The target is the toxin component of a HicA family toxin-antitoxin system.

Target sequence: MTGTTPEHLSEHHRTTLEQIERHPTSHNLEWHAVLALLEEAADVREEHDGKYIVKLGEERLVLTRPRHKDVDEQMIVDLRHLFTSAGYLPTGE

Starting antibody Fv, numbered sequentially along each chain: VH: QVQLVQSGAEVKKPGASVKVSCKAFGYTFTSSYMHWVRQAPGQGLEWVGWINANSANTRYAQKFQGRVTMTRDTSISTAYMELSRLRSDDTAVYYCARRGAFKHLQQDGYWGQGTMVTVSS VL: DIQMTQSPSSVSASVGDRVTIACQASQSIYDDLNWYQQRPGKAPQLLIYKASNLRSGVPSRFSGSGSGTDFTLTINSLQPEDFATYYCQQDESQSRTFGGGTKLEIK

Backbone model:
């Protein structure tokens, strides 16, 4: 075990975080679920027209609201990196 | 309760290196960042850098890039800052300071007691 | 790096006075500004985070305001224990920067 899911997250948000960690990368993770997780775990600011600035600890990520309800694979990879770097997800194994 | 305990004072000659330790108690070490901040006698606070205790990723202030190395040992919950090619103007108290990665920890302000590093010929 | 300019560098005031300390960022840091108090010989202590939120246990005579580039720390009804140096610090970027400090002397 190389990381932990923070116990303060709601069950719904833990499920979303597990989808972000899951391999192979999920294809049906909804933007609304991602945004809700980010707002609980991090500082989230919408600058303009679906551009979101996410600050999780010292980690920074810029996201664009997807055209469809589901997030694309690249966003999931970016989110996995964000949460792994911040210690929400295990670093490997 | 969170506590950060730093190694003792050091006296060094110019050109040497110093490695300061910061041992953490009372929280999950790998879910946080350790910052290092220094203060020369009679002067203000100067940010040196941070290390992510989980990933070991670092960020250093521009003026220290190339002279500072931050590391950690997760098995003993300890962060380290090493400063090389010391000069007299590196004389300062060096503090470690914790910041949690999680939103609910934004008001955390836990600091070590400081480590005096004196560089003199 | 985001430069933080703090003014004044020192101020003398009497117990009971209202004191205002300014901090200016070289670019917008939104509300990502912290204020620290440092008493002589001690490590700094967090007073205010996110521009205006008092840390638990900080007296209500302290307040912070501002957003963007201009921020203010105000101490109402100054007390003898408020003799200290005050620092602003931005945490909008991954690189932290502190203001130069304001030394508050009680007279």
């Amino acid at each position: 075990m190389t990381g932990t899911t923070p116990e303060h997250l709601s069950e719904h948000h833990r499920t979303t975080l597990e989808q972000i960690e899951r391999h192979p990368t999920s294809h049906n993770l909804e933007w609304h679920a991602v945004l809700a997780l980010l707002e609980e775990a991090a500082d989230v600011r919408e600058e303009h027209d679906g551009k979101y600035i996410v600050k999780l600890g010292e980690e920074r990520l810029v996201l664009t609201r997807p055209r469809h309800k589901d997030v694309d694979e690249q966003m999931i990879v970016d989110l996995r990196h964000l949460f792994t770097s911040a210690g929400y997800l295990p670093t490997g194994e | 309760q969170v506590q950060l305990v730093q190694s003792g004072a050091e006296v060094k000659k110019p050109g040497a290196s110093v490695k300061v330790s910061c041992k953490a108690f009372g929280y999950t070490f790998t879910s946080s960042y350790m910052h290092w901040v220094r203060q020369a006698p009679g002067q203000g606070l100067e940010w040196v850098g941070w290390i992510n205790a989980n990933s070991a990723n670092t960020r250093y202030a521009q003026k220290f890039q190339g002279r500072v190395t931050m590391t950690r040992d997760t098995s003993i919950s300890t962060a380290y800052m090493e400063l090389s090619r010391l000069r007299s103007d590196d004389t300062a108290v060096y503090y470690c300071a914790r910041r949690g990665a999680f939103k609910h920890l934004q008001q955390d302000g836990y600091w070590g007691q400081g480590t005096m590093v004196t560089v003199s010929s | 790096d985001i430069q933080m300019t703090q003014s004044p560098s020192s101020v003398s005031a009497s117990v009971g006075d209202r004191v205002t300390i300014a901090c200016q960022a070289s670019q917008s840091i939104y509300d990502d500004l912290n204020w620290y108090q440092q008493r002589p010989g001690k490590a700094p202590q967090l007073l205010i985070y996110k521009a205006s939120n008092l840390r638990s246990g900080v007296p209500s005579r302290f307040s912070g305001s501002g957003s963007g580039t201009d921020f203010t720390l105000t101490i109402n009804s100054l007390q003898p224990e408020d003799f200290a140096t005050y620092y602003c610090q931005q945490d909008e970027s991954q690189s932290r920067t502190f203001g130069g400090g304001t030394k508050l002397e009680i007279k």

Nothing here was measured; all structures and outcomes are computed predictions.

## Variant 1: light-chain 93 and 96

Applied to the starting design, our first template, light-chain S93R + R96Y is predicted to be neutral for binding. In CDR-L3, R93 gives up a backbone hydrogen bond to target R60. Y96 trades a salt bridge with target E58 for a hydrogen bond and packing, and removes a positive charge near R60. Light-chain D91 also gains a salt bridge to target K55. Gains and losses may cancel, and the template stays.

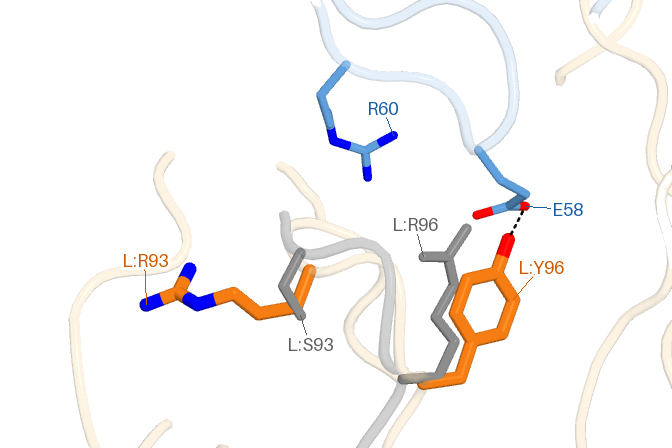
Light-chain S93R + R96Y beside target E58 and R60, with old side chains gray, new ones orange and target residues blue. These views use one predicted model apiece and draw its polar contacts as dashes; a bond that most other predictions lack is treated as absent in the text.

## Variant 2: heavy-chain 54

In the presence of heavy-chain N54R, predicted binding appears unaffected. This CDR-H2 residue still lies against target G87 but loses its hydrogen bond to the target T84 backbone, apparently at little cost. The replacement is not kept.

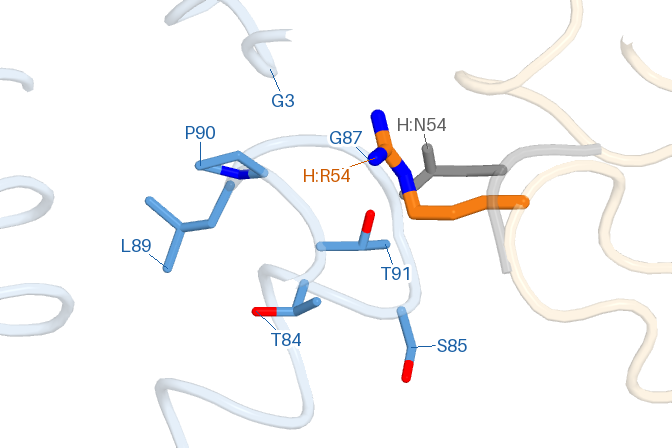
Heavy-chain N54R near target T84, G87 and L89.

## Variant 3: heavy-chain 57, light-chain 32

Grafting heavy-chain N57T + light-chain D32E onto the template leaves its modelled grip about the same. Neither residue at heavy-chain 57 makes a steady contact. In CDR-L1, the longer acid keeps both the salt bridge to target K55 and the like-charge approach to target D43. Light-chain S93 loses its bond to target R60, and the template stays.

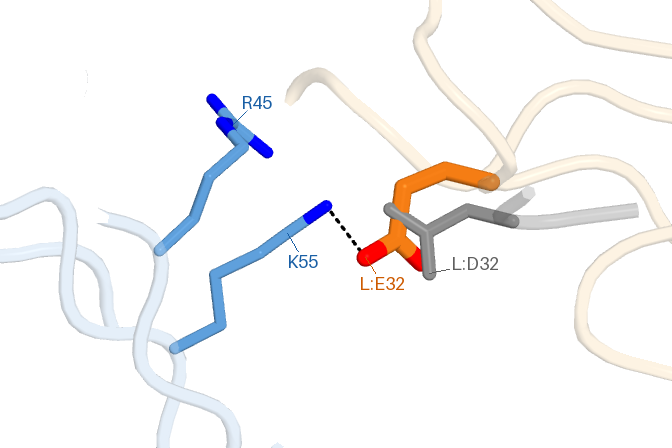
Light-chain D32E with target R45 and K55.

## Variant 4: CDR-H3 and CDR-L3

If heavy-chain G100L + light-chain Q94E + R96N goes ahead, the template is expected to be matched as a binder. L100 finds no steady partner, while the light-chain replacements give up a hydrogen bond and a salt bridge to target E58. Removing the positive charge near target R60 may compensate, but the contacts do not fully explain the tie. None is kept.

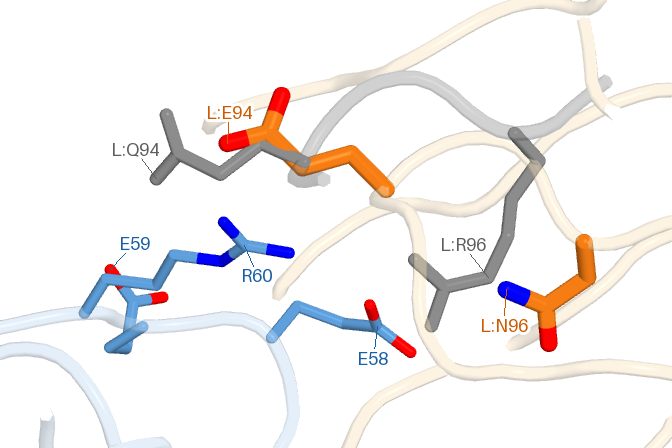
Light-chain Q94E + R96N beside target E58, E59 and R60.

## Variant 5: CDR-H2, CDR-H3 and CDR-L3

For heavy-chain N54R + N57S + F102Y + light-chain D91E, the predicted outcome is a gain of affinity. Heavy-chain R54 now hydrogen-bonds to the target backbone at T84 and L89 and rests against T91, a reach that suits arginine's long side chain. Heavy-chain S57 has no steady contact, and Y102 keeps target H8 but loses P6 and Y88. Light-chain E91 loses backbone hydrogen bonds to target K55 and R60 and approaches the like-charged E58.

Since N54R alone is neutral, the gain cannot be assigned to it. The whole combination becomes the template.

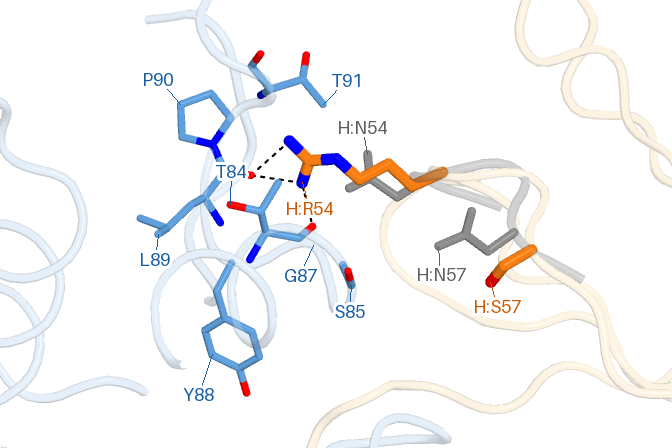
Heavy-chain N54R + N57S near target T84, S85, L89 and T91.

## Variant 6: CDR-H3, CDR-L1 and CDR-L3

For heavy-chain Y102H + light-chain D32E + E91D + S93D, the computed verdict is detrimental. Heavy-chain H102 adds contact with target T4 and a hydrogen bond to Y88, while light-chain E32 keeps a salt bridge to target K55 and D91 gains one. However, light-chain D93 loses target R60, and neighbouring Q94 lets go of target E58 and R60. These CDR-L3 losses may outweigh the gains, and the template stays.

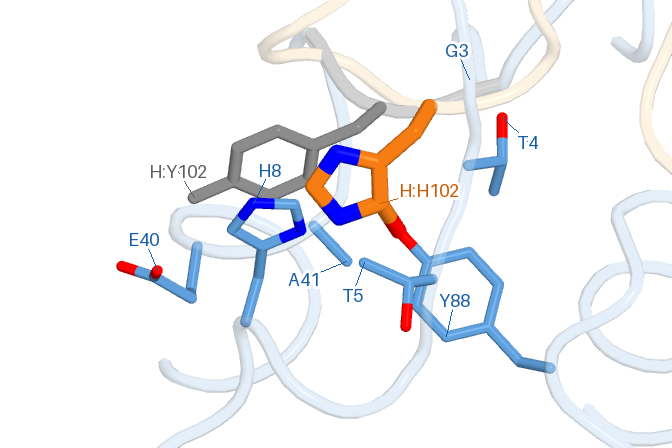
Heavy-chain Y102H among target T4, H8 and Y88.

## Variant 7: heavy-chain loops and CDR-L3

Applied to the template, heavy-chain Y33R + R54K + Y102G + light-chain R96K is predicted to be strongly detrimental to binding. The variant cannot be placed reliably, so its contacts are unknown. In the template, heavy-chain Y33 lies across target G57 to E59, and heavy-chain Y102 meets target H8. Losing those rings is a plausible cause, though the replaced arginines also contact the target. Nothing carries forward.

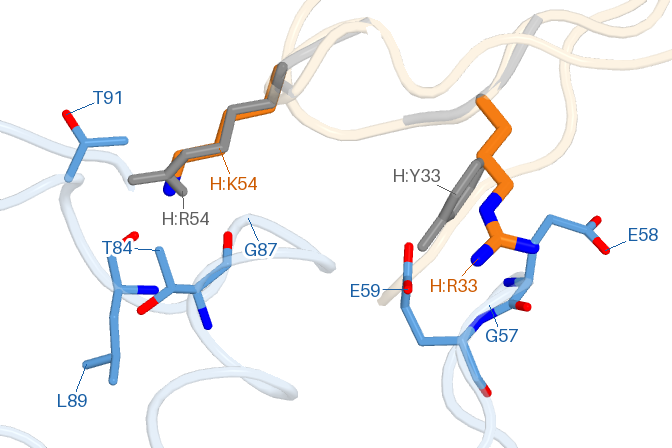
Heavy-chain Y33R + R54K laid onto the template's pose, near target G57, E58, E59 and T84.

## Variant 8: light-chain 30

In the presence of light-chain Y30D, predicted binding appears diminished. The CDR-L1 tyrosine rests against target R45, and aspartate keeps that contact while adding a salt bridge. The contacts do not explain the loss, although exposed charge pairs often gain little because both partners must shed water. The template keeps Y30.

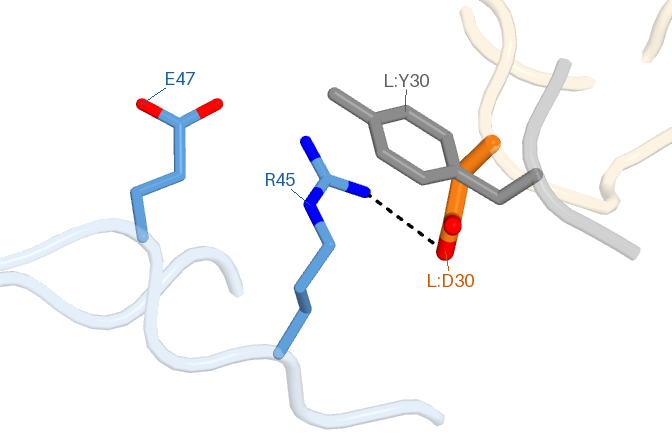
Light-chain Y30D with target R45 and E47.

## Variant 9: heavy-chain loops and CDR-L1

Grafting heavy-chain Y33F + W50L + A101I + light-chain Y30H onto the template greatly loosens its modelled grip. Heavy-chain F33, lacking the hydroxyl, loses both its hydrogen bond and its packing with target E59. The other replaced positions keep their partners, but the pose shifts and light-chain S93 and Q94 lose their hold on target R60 and E58. The original aromatics may help seat the antibody, and they stay.

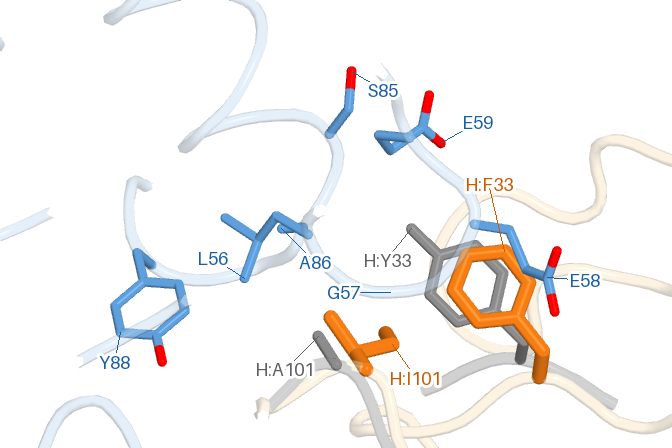
Heavy-chain Y33F + A101I near target G57, E58, E59 and A86.

## Variant 10: heavy-chain 33, 54 and 101

If heavy-chain Y33D + R54T + A101P goes ahead, the template is expected to remain by far the better binder. No dependable pose emerges, so explanations are tentative. D33 would put an acid beside target E58 and E59, T54 lacks arginine's reach, and P101 could disturb alanine's backbone hydrogen bond with target G57.

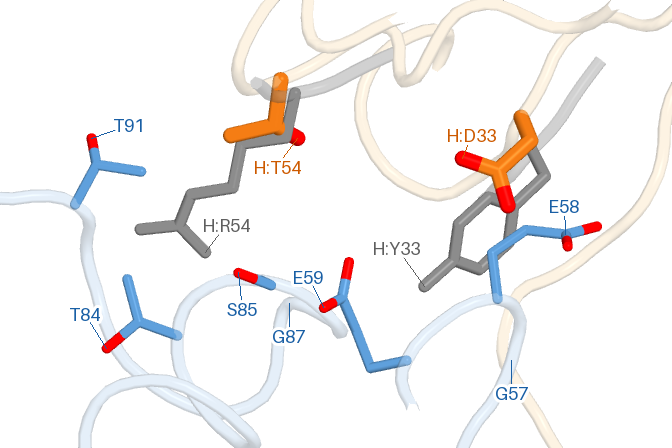
Heavy-chain Y33D + R54T with target E58, E59, T84 and G87.

## Variant 11: light-chain 93

For light-chain S93F, the prediction is a gain of affinity. A backbone hydrogen bond to target R60 gives way to packing against it, probably because an aromatic ring suits arginine's flat, charged end. The pose also shifts: heavy-chain Y33 and H35 gain contacts with target E58, and heavy-chain W50 with target E59, while heavy-chain N52 loses bonds to target E59 and S85. This single replacement earns the credit and joins the template.

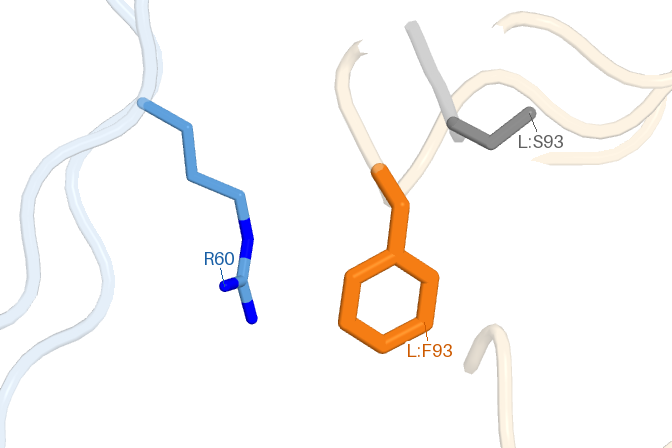
Light-chain S93F beside target R60.

## Variant 12: heavy-chain 31, light-chain 30

For heavy-chain S31D + light-chain Y30D, the computed verdict is beneficial. In CDR-H1, D31 only grazes target T5, where serine had no steady contact. Light-chain D30 gives up target E47 and I53 for a salt bridge to R45, and heavy-chain Y102 gains a hydrogen bond to the target A86 backbone.

Y30D alone is unfavorable in variant 8, so the difference may come from S31D, the pose adopted with light-chain F93, or both. Both replacements enter the template.

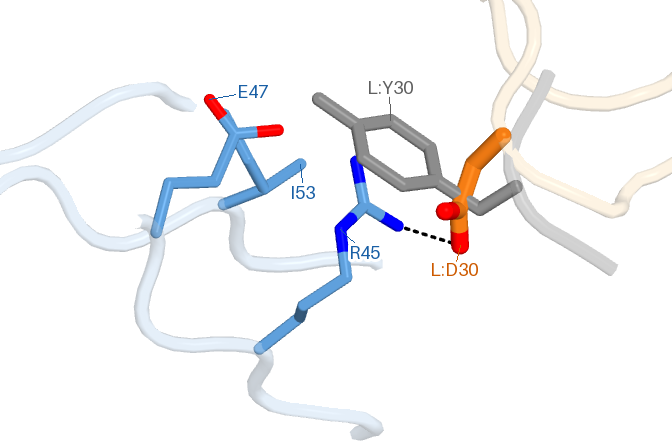
Light-chain Y30D with target R45, E47 and I53.

## Variant 13: heavy-chain 52 and 54

Applied to this template, heavy-chain N52Q + R54Y is predicted to be detrimental to binding. Q52 keeps the hydrogen bond to the target A86 backbone and adds packing. The template's R54 by now touches target P6 and forms a salt bridge with E7, and tyrosine exchanges these for a bond to the target G3 backbone. Losing the charge pair may be the cost, and the template stays.

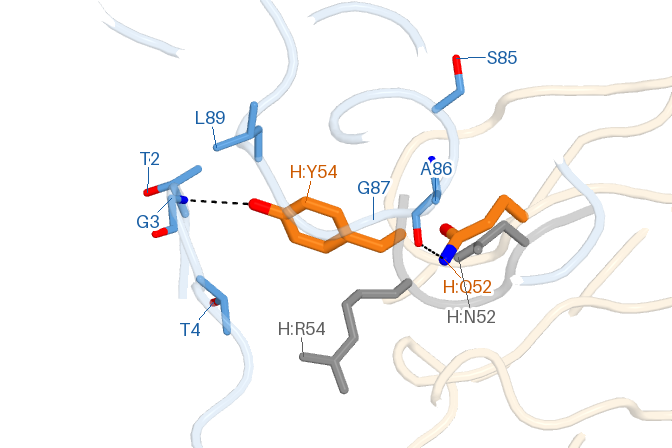
Heavy-chain N52Q + R54Y near target G3, A86 and G87.

## Variant 14: CDR-H2, CDR-H3 and CDR-L3

In the presence of heavy-chain R54G + S55A + Y102F + light-chain F93P, predicted binding appears sharply diminished. The model finds no trustworthy placement. The replacements remove the arginine paired with target E7 and the ring against target R60, and alter residues bonded to the target backbone at S85 and A86. No single loss can be blamed, and none is kept.

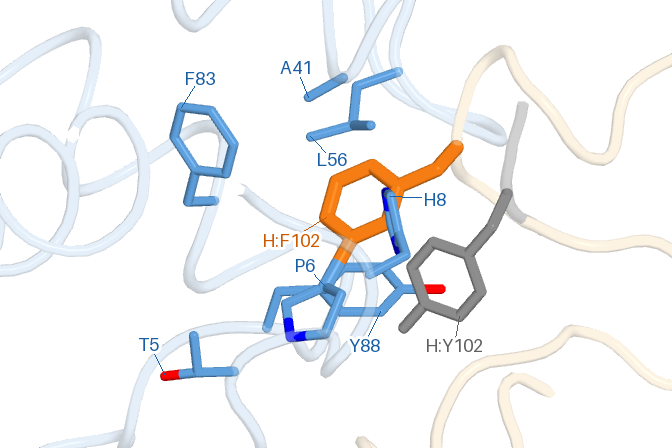
Heavy-chain Y102F among target T5, P6, H8 and Y88.

## Variant 15: heavy-chain 54, light-chain 30

Grafting heavy-chain R54N + light-chain D30F onto the template loosens its predicted grip. Heavy-chain N54 hydrogen-bonds to the target G87 backbone, and light-chain F30 lies against target R45 and E47. These contacts seem not to repay the lost salt bridges to target E7 and R45, so the template stays.

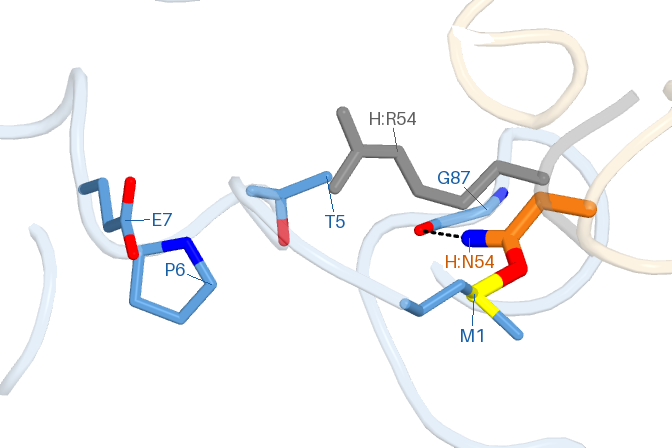
Heavy-chain R54N near target P6, E7 and G87.

## Variant 16: CDR-H3, CDR-L1 and CDR-L3

If heavy-chain H104G + light-chain D32G + S95P goes ahead, the template is expected to be outperformed. Direct contacts explain little: heavy-chain 104 only brushes the target's N-terminus before and after, light-chain G32 loses the salt bridge to target K55, and light-chain 95 has no steady contact either way. Glycine and proline may instead change the loops' preferred shapes. Elsewhere, heavy-chain S57 gains a hydrogen bond to target S85, and heavy-chain R59 a salt bridge to target E59. All three replacements are kept.

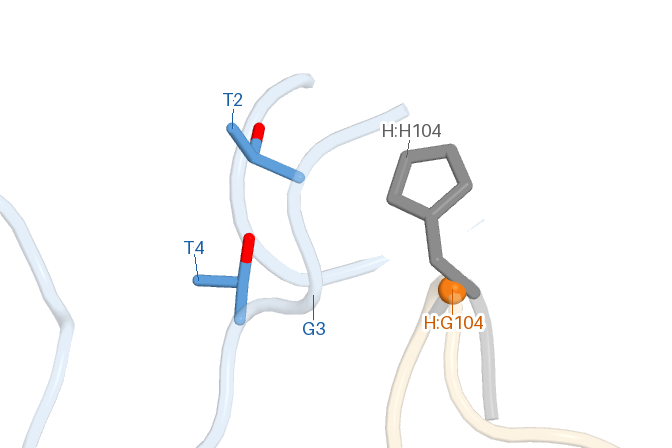
Heavy-chain H104G beside target T2, G3 and T4.

## What this target wants

Variant 16 is the overall best, predicted to bind far better than the start, with a confidently modelled interface. It carries heavy-chain S31D + N54R + N57S + F102Y + H104G and light-chain Y30D + D32G + D91E + S93F + S95P.

Final sequence: VH: QVQLVQSGAEVKKPGASVKVSCKAFGYTFTDSYMHWVRQAPGQGLEWVGWINARSASTRYAQKFQGRVTMTRDTSISTAYMELSRLRSDDTAVYYCARRGAYKGLQQDGYWGQGTMVTVSS VL: DIQMTQSPSSVSASVGDRVTIACQASQSIDDGLNWYQQRPGKAPQLLIYKASNLRSGVPSRFSGSGSGTDFTLTINSLQPEDFATYYCQQEEFQPRTFGGGTKLEIK

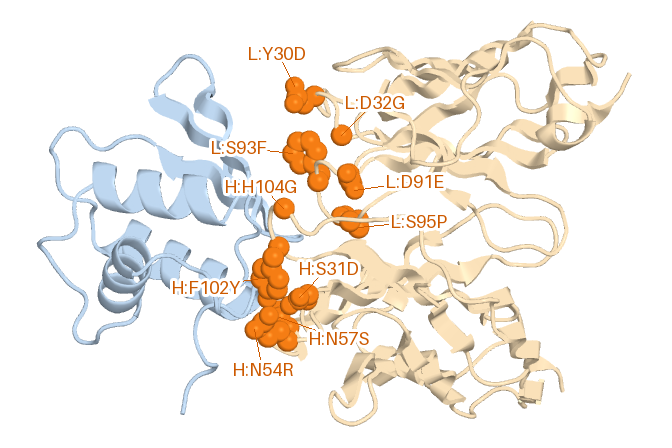
The final complex, with the target pale blue, the binder pale orange and side chains that differ from the start as orange spheres.

The predictions favor surrounding target G57 to E59 with aromatic, hydrogen-bonding and positive side chains: heavy-chain Y33, H35, W50, R59 and R99, and light-chain Q94 and R96. Target R45, K55 and R60 suit an acid at light-chain 92 and an aromatic ring at light-chain 93, the only gain isolated by a single replacement. An acid at light-chain 30 is favored only in context.

Around the target's N-terminus and S85 to Y88, the predictions favor arginine at heavy-chain 54 once it reaches target E7, small polar residues at heavy-chain 52, 55 and 57, and an aromatic ring at heavy-chain 102. Heavy-chain K103 adds hydrogen bonds to the target backbone.

They argue against replacing heavy-chain Y33, since every variant that does so fares far worse, though always alongside other replacements. They also caution against giving up an established heavy-chain R54, or assuming that an extra salt bridge will improve a design.